# Fitting a Helical Minibinder to a Phage-Related Protein

How does a binder cover a surface where oily side chains sit among charged groups and backbone amides? Burying hydrophobic surface is generally favorable, but polar groups stripped of water need new partners. That is the problem posed by this site on a phage-related protein from Pseudomonadota.

Target sequence, possibly one domain of the protein: MRKEKPIDWRGSSFRDIKDDSIFTPNARKEAGFQLNRIQAGLEPDDWKPFDVVGAGTKEIRINIGDGWFRVMYLAKFPEAVYVLHCFKKKTTATSKHDKDIAAVRYKAVIQERSK

Starting 77-residue minibinder: MSRRERSREFERLYERIERLARRLGKPADVLWLELSTSGADSLGGEISEEDRRELRSLRRVLAAIRRAEAERARRRR

All structures and binding outcomes here are computed and would need testing at the bench. At each step, a script makes substitutions in the parent sequence, the best design so far. Target residues are labelled as such, and all others belong to the binder.

## Step 1: L33F/E34I

Problem: What do L33F/E34I do in helix 2?

Solution: Predicted binding is reduced. Leu33 nestles against target Trp9, Phe14, Ile17 and Arg28. Phe33 keeps these and adds target Lys18, Gly32 and Leu35, while position 34 remains peripheral. Those contacts do not explain the loss, and the parent stays.

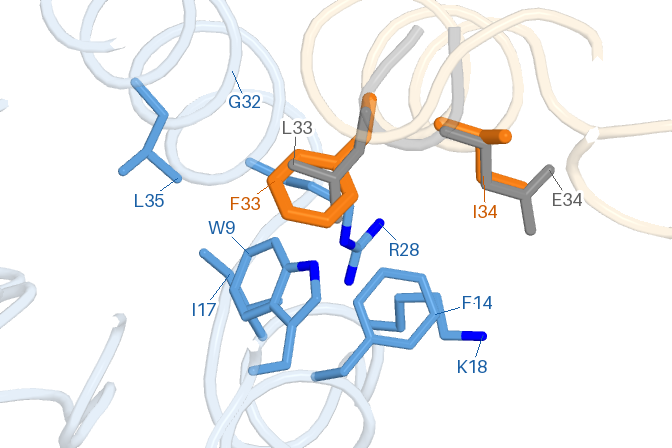
L33F/E34I, with old side chains gray and new ones orange, beside target residues in blue, including Trp9, Phe14 and Ile17. Only one of the repeated predictions is pictured each time, with dashes for its possible hydrogen bonds; only those that persist from model to model count as bonds in the text.

## Step 2: Y14R/S36K/R66Y

Problem: How does Y14R/S36K/R66Y, spanning all three helices, fare?

Solution: It is predicted to be very harmful and is dropped. In the parent, Tyr14 rests on target Lys29, while Arg66 and the Ser36 backbone hydrogen-bond to target Asn36. The variant cannot be placed reliably, leaving its contacts unknown.

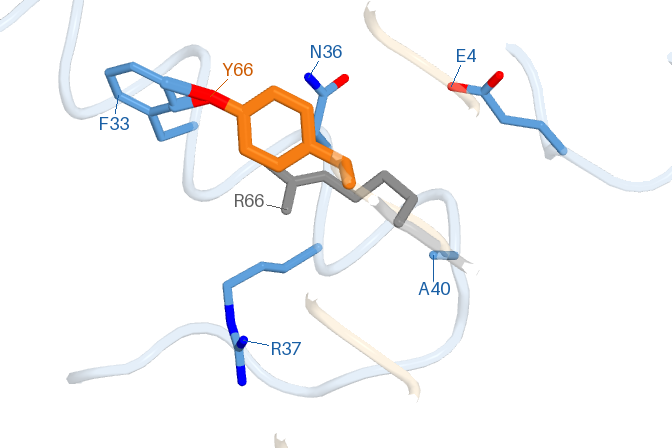
R66Y with target Phe33, Asn36, Arg37 and Ala40.

## Step 3: E11N/E69D

Problem: What happens when E11N/E69D shortens two glutamates?

Solution: The variant underperforms in silico and is discarded. Salt bridges from Glu11 to target Lys29 and from Glu69 to target Arg37 disappear. Asparagine lacks the charge, and aspartate probably lacks the reach.

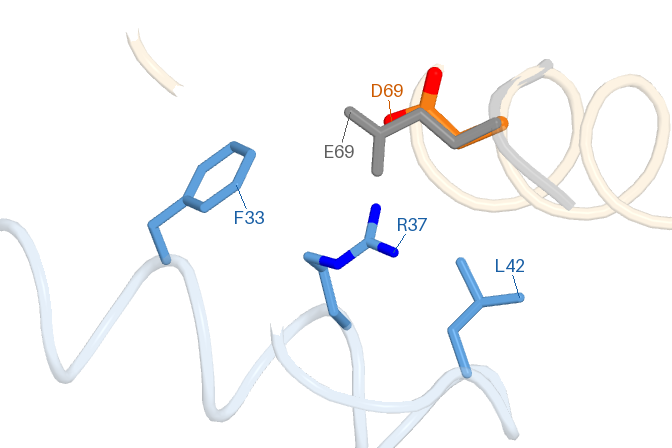
E69D with target Phe33, Arg37 and Leu42.

## Step 4: Y14D/D29E/A73S

Problem: Where does Y14D/D29E/A73S take the design?

Solution: It is expected to be a much weaker binder, so the parent stands. Tyr14 originally contacts target Lys29, Asp29 pairs with target Arg28, and Ala73 grazes target Leu42. No dependable binding geometry emerges to show which change matters.

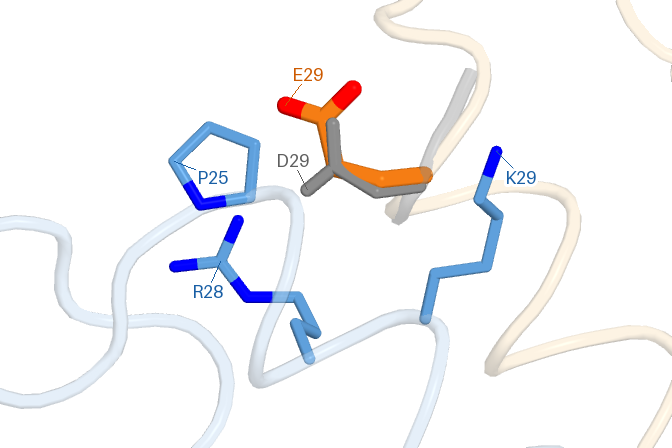
D29E with target Pro25, Arg28 and Lys29.

## Step 5: S7A/T37S/S57R

Problem: What is the effect of S7A/T37S/S57R?

Solution: The set is expected to reduce affinity and is not kept. Loop residue Thr37 lies against target Ile7, Trp9 and Leu35. Ser37 trades some of that packing for hydrogen bonds to target Trp9 and the Ile7 backbone. Positions 7 and 57 make no lasting contact, but Val30 and Arg66 lose packing, which may contribute.

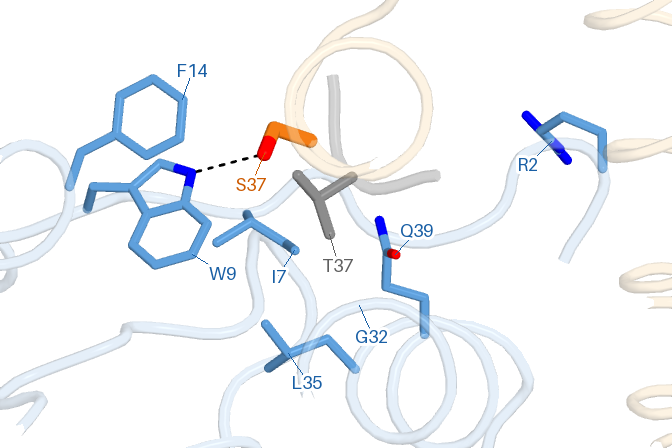
T37S with target Ile7, Trp9 and Leu35.

## Step 6: Y14F/S36F/S48D

Problem: How does the site respond to Y14F/S36F/S48D?

Solution: Predicted binding is essentially unchanged, and the parent is retained. Phe14 adds contact with target Phe33, while Phe36 exchanges a backbone hydrogen bond for packing against target Gly32 and Asn36. Lost contacts at Leu33, Thr37 and Arg66 may offset the gains.

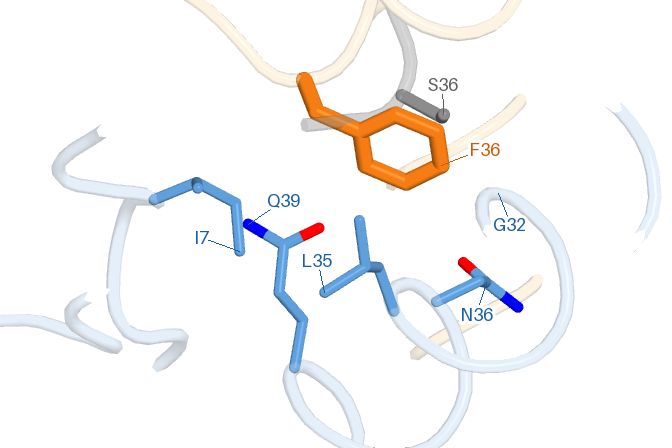
S36F near target Gly32 and Asn36, with the old binder overlaid on the new pose.

## Step 7: S36Q/T37S/D41A

Problem: What does S36Q/T37S/D41A do where helix 2 becomes a loop?

Solution: It outperforms the parent in silico and replaces it. The binder shifts, and Gln36 pairs backbone to backbone with target Ile7, also hydrogen-bonding to target Gln39 and the backbone of target Gly32 and Asn36. Ser37 bonds to target Trp9, and Ala41 meets target Phe14, where Asp41 had no steady partner.

This network plausibly satisfies polar groups as they become buried. T37S also appeared in step 5, and credit here belongs to the combination.

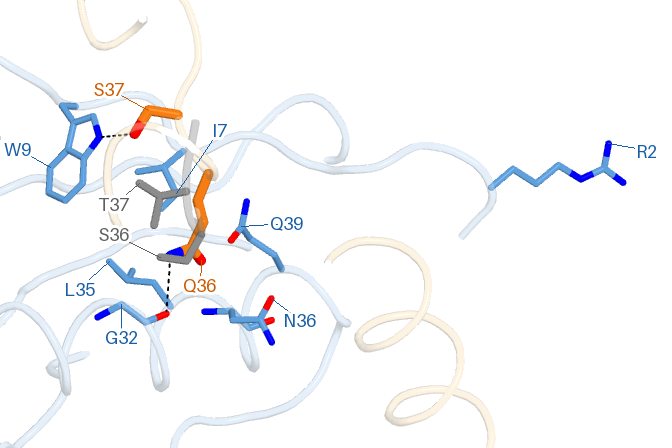
S36Q/T37S with target Ile7, Trp9, Gly32, Asn36 and Gln39.

## Step 8: I65L/E69L

Problem: What follows when I65L/E69L puts leucines in helix 3?

Solution: Predicted binding is improved, giving a new parent sequence. After the shift, Glu69 only brushes the target. Leu69 settles against target Leu42, and Ala73 joins it. Hydrophobic matching is a likely explanation, although Leu65, without steady target contact, could act indirectly.

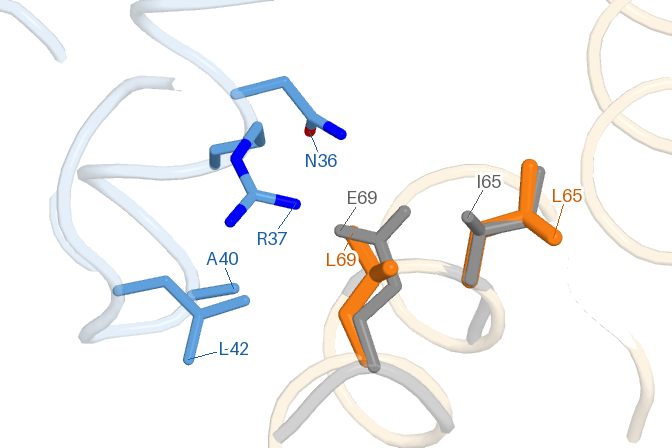
I65L/E69L with target Arg37, Ala40 and Leu42.

## Step 9: F10K/L69V/R74D

Problem: How does F10K/L69V/R74D compare with this parent?

Solution: It underperforms badly in silico and is dropped. Lys10 still touches target Phe33, Val69 still reaches target Leu42, and Asp74 removes a positive charge near target Arg2. However, lysine may suit an aromatic neighbor poorly, and Leu33 and Gln36 lose packing against target Trp9 and Ile7, respectively.

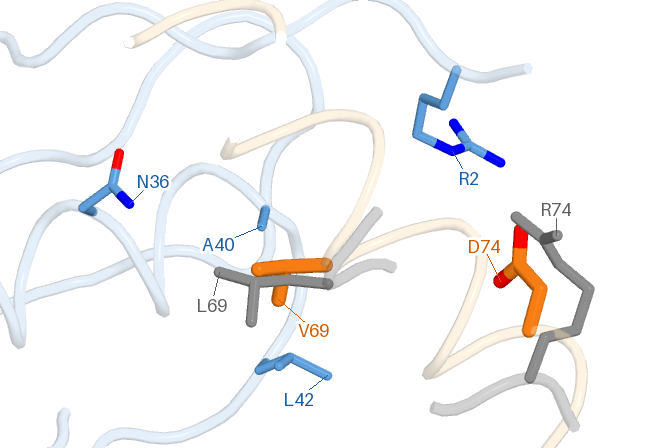
L69V/R74D with target Arg2, Ala40 and Leu42.

## Step 10: Q36P/L69E

Problem: What comes of Q36P/L69E?

Solution: Predicted binding is sharply reduced, so neither substitution stays. Glu69 forms a salt bridge with target Arg37, but Pro36 retains only packing against target Ile7, without the hydrogen bonds of Gln36. Proline has no backbone NH to donate and may distort the helix end.

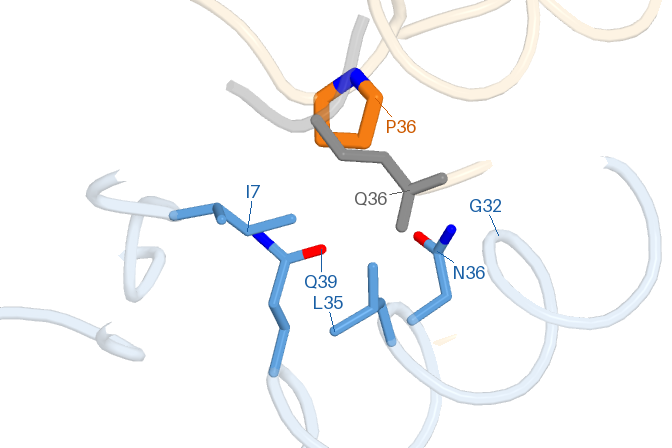
Q36P with target Ile7, Gly32, Asn36 and Gln39.

## Step 11: Y14L/R66K/L69G

Problem: What do the smaller side chains of Y14L/R66K/L69G bring?

Solution: Together they are expected to reduce affinity greatly, and the parent stays. Leu14 loses target Lys29 and Phe33, and Gly69 scarcely reaches target Leu42. Lys66 preserves the salt bridge to target Glu4, so lost packing seems a likelier cause, along with Gln36 releasing target Ile7.

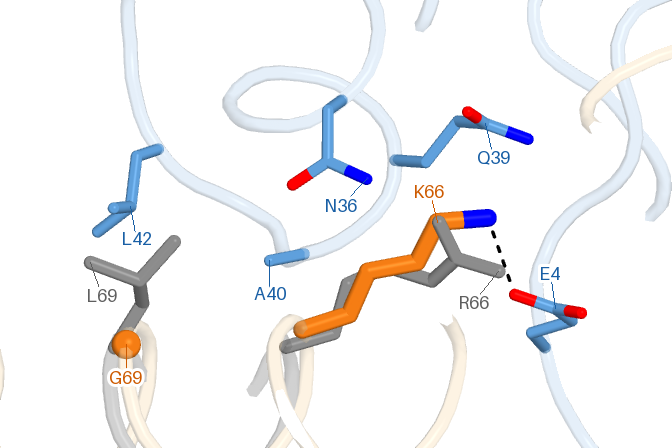
R66K/L69G with target Glu4, Gln39 and Leu42.

## Step 12: D29S/L55A

Problem: Does D29S/L55A alter predicted binding?

Solution: The pair is predicted to be harmless, though it is not adopted. Ser29 replaces the salt bridge to target Arg28 with a hydrogen bond, suggesting that the charge is dispensable. Position 55 has no steady target contact either way.

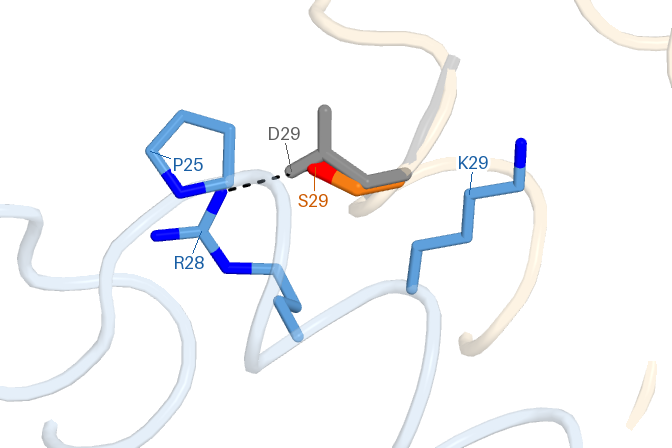
D29S with target Pro25, Arg28 and Lys29.

## Step 13: W32Q/L69V

Problem: What does W32Q/L69V change?

Solution: The variant is expected to be a weaker binder and is set aside. Trp32 spans target Lys29, Gly32 and Phe33 and hydrogen-bonds to the target Lys29 backbone, whereas Gln32 touches only the glycine. A broad ring probably fills the space beside glycine better. Val69 also loosens contact with target Leu42.

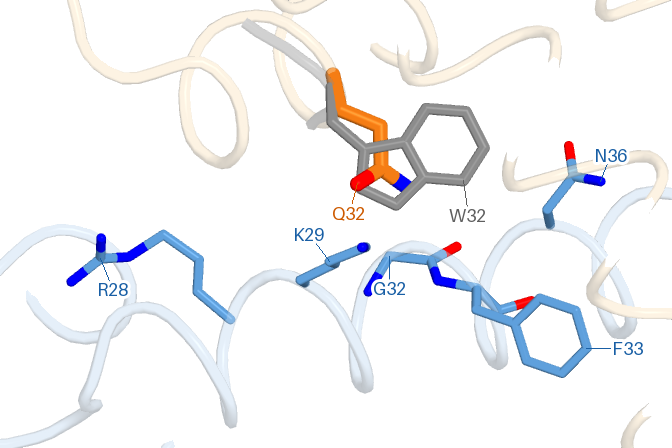
W32Q with target Lys29, Gly32 and Phe33.

## Step 14: D29S/I47L

Problem: How does serine behave alongside a loop substitution in D29S/I47L?

Solution: Predicted binding is about unchanged, leaving the parent in place. Ser29 hydrogen-bonds to target Arg28 and keeps the aspartate's packing partners, while position 47 stays off the interface. A small neutral partner again appears sufficient.

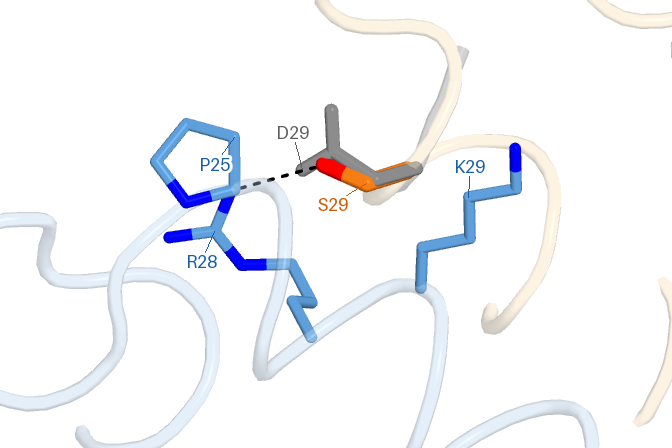
D29S beside target Pro25, Arg28 and Lys29.

## Step 15: Y14Q/D29W

Problem: What if Y14Q/D29W removes one aromatic residue and adds another?

Solution: This is predicted to be very harmful, and both are discarded. No trustworthy pose is found. Losing the Tyr14 ring beside target Lys29 and Phe33 could matter, as could crowding target Arg28 with tryptophan.

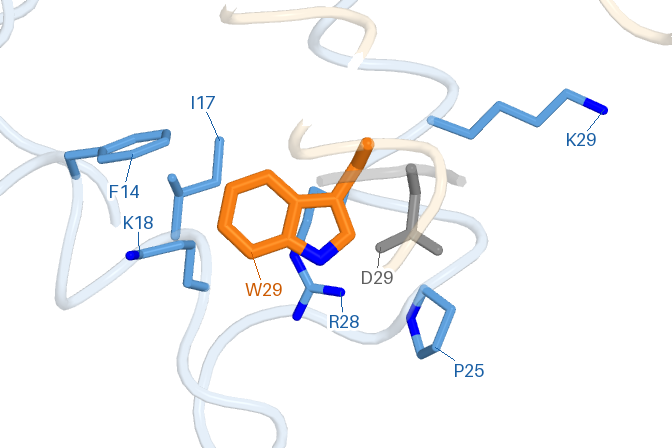
D29W near target Pro25, Arg28 and Lys29, with the variant overlaid on the earlier design's pose.

## Step 16: D29E/L33Y

Problem: How do the larger side chains of D29E/L33Y fare?

Solution: They underperform in silico, and the parent remains. Tyr33 keeps the leucine's partners and hydrogen-bonds to the target Arg28 backbone, but Glu29 lacks the aspartate's salt bridge. Trp32 also lets go of target Lys29, suggesting that added bulk disturbs neighboring contacts.

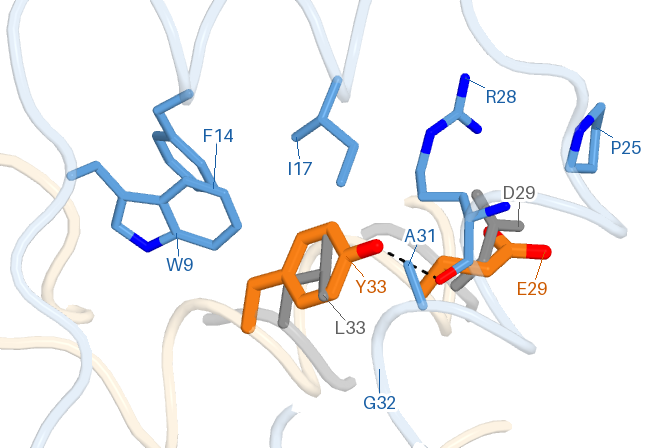
D29E/L33Y with target Trp9, Phe14, Ile17 and Arg28.

## Step 17: D29S/S37L

Problem: What results from D29S/S37L?

Solution: Predicted binding is reduced, so the pair is dropped. Ser29 still bonds to target Arg28, while Leu37 gives up the hydrogen bond to target Trp9 for packing against target Trp9 and Phe14. Gln36 loses target Ile7. Since D29S was tolerated earlier, leucine is the likelier culprit.

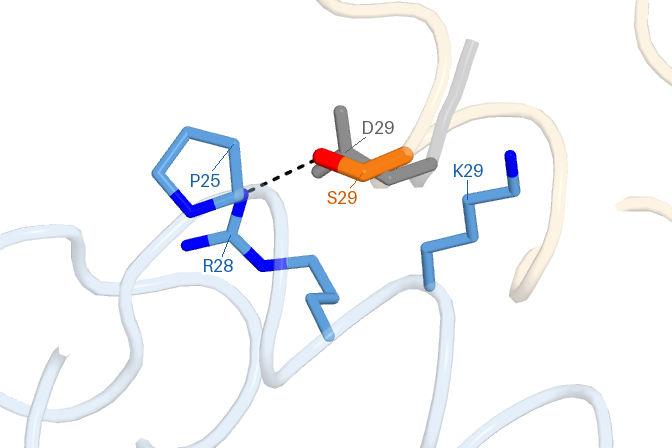
D29S near target Pro25, Arg28 and Lys29.

## Step 18: D29I/S38Y

Problem: How does D29I/S38Y affect the interface?

Solution: It is expected to reduce affinity sharply and is not kept. Ile29 offers target Arg28 no polar partner. Tyr38 still touches target Pro6 but loses the hydrogen bonds Ser38 makes to the target Ile7 backbone, and Trp32 releases target Lys29. Either substitution could be responsible.

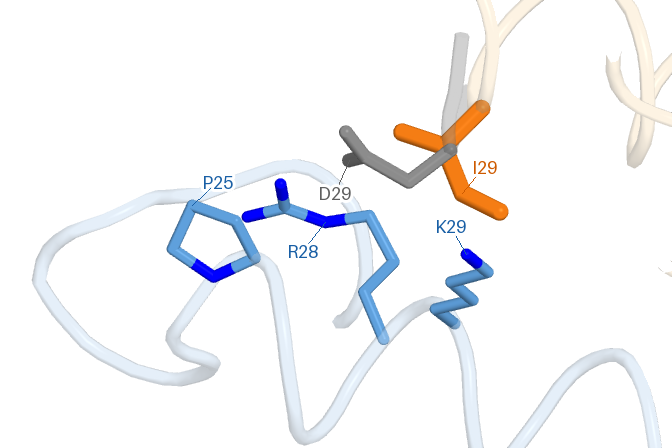
D29I with target Pro25, Arg28 and Lys29.

## What this target wants

The best design comes from step 8, carries S36Q/T37S/D41A/I65L/E69L, and far outperforms the start in silico, with a confidently modelled interface.

Final sequence: MSRRERSREFERLYERIERLARRLGKPADVLWLELQSSGAASLGGEISEEDRRELRSLRRVLAALRRALAERARRRR

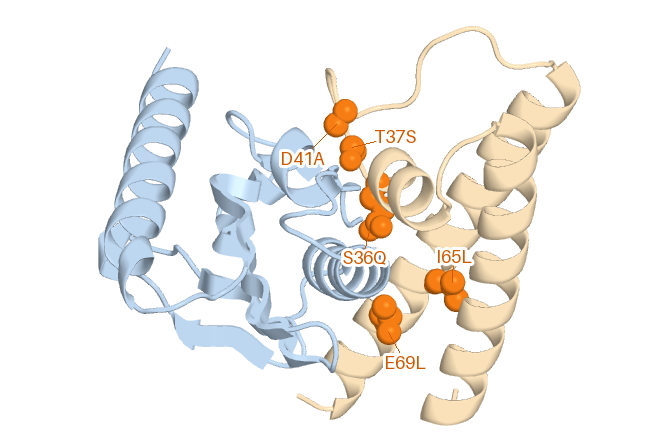
The final complex, with the target pale blue, the binder pale orange and side chains that differ from the start as orange spheres.

The predictions favor a hydrophobic center, with a broad Trp32 over target Gly32 and Leu33 against target Trp9, Phe14 and Ile17. Aromatics at positions 10 and 14 cover target Phe33, Ala41 meets target Phe14, and Leu69 and Ala73 cover target Leu42.

Around this center, they favor well-placed polar groups. Gln36 and Ser38 engage the strand backbone at target Ile7, Ser37 bonds to target Trp9, and Arg66 pairs with target Glu4. Position 29 suits a small polar partner for target Arg28, either aspartate or serine.

Because substitutions came in groups, individual preferences remain inferences. The predictions discourage aromatics at 33, proline at 36, bulk at 29, 37 or 38, removing rings at 10, 14 or 32, and shrinking or charging Leu69.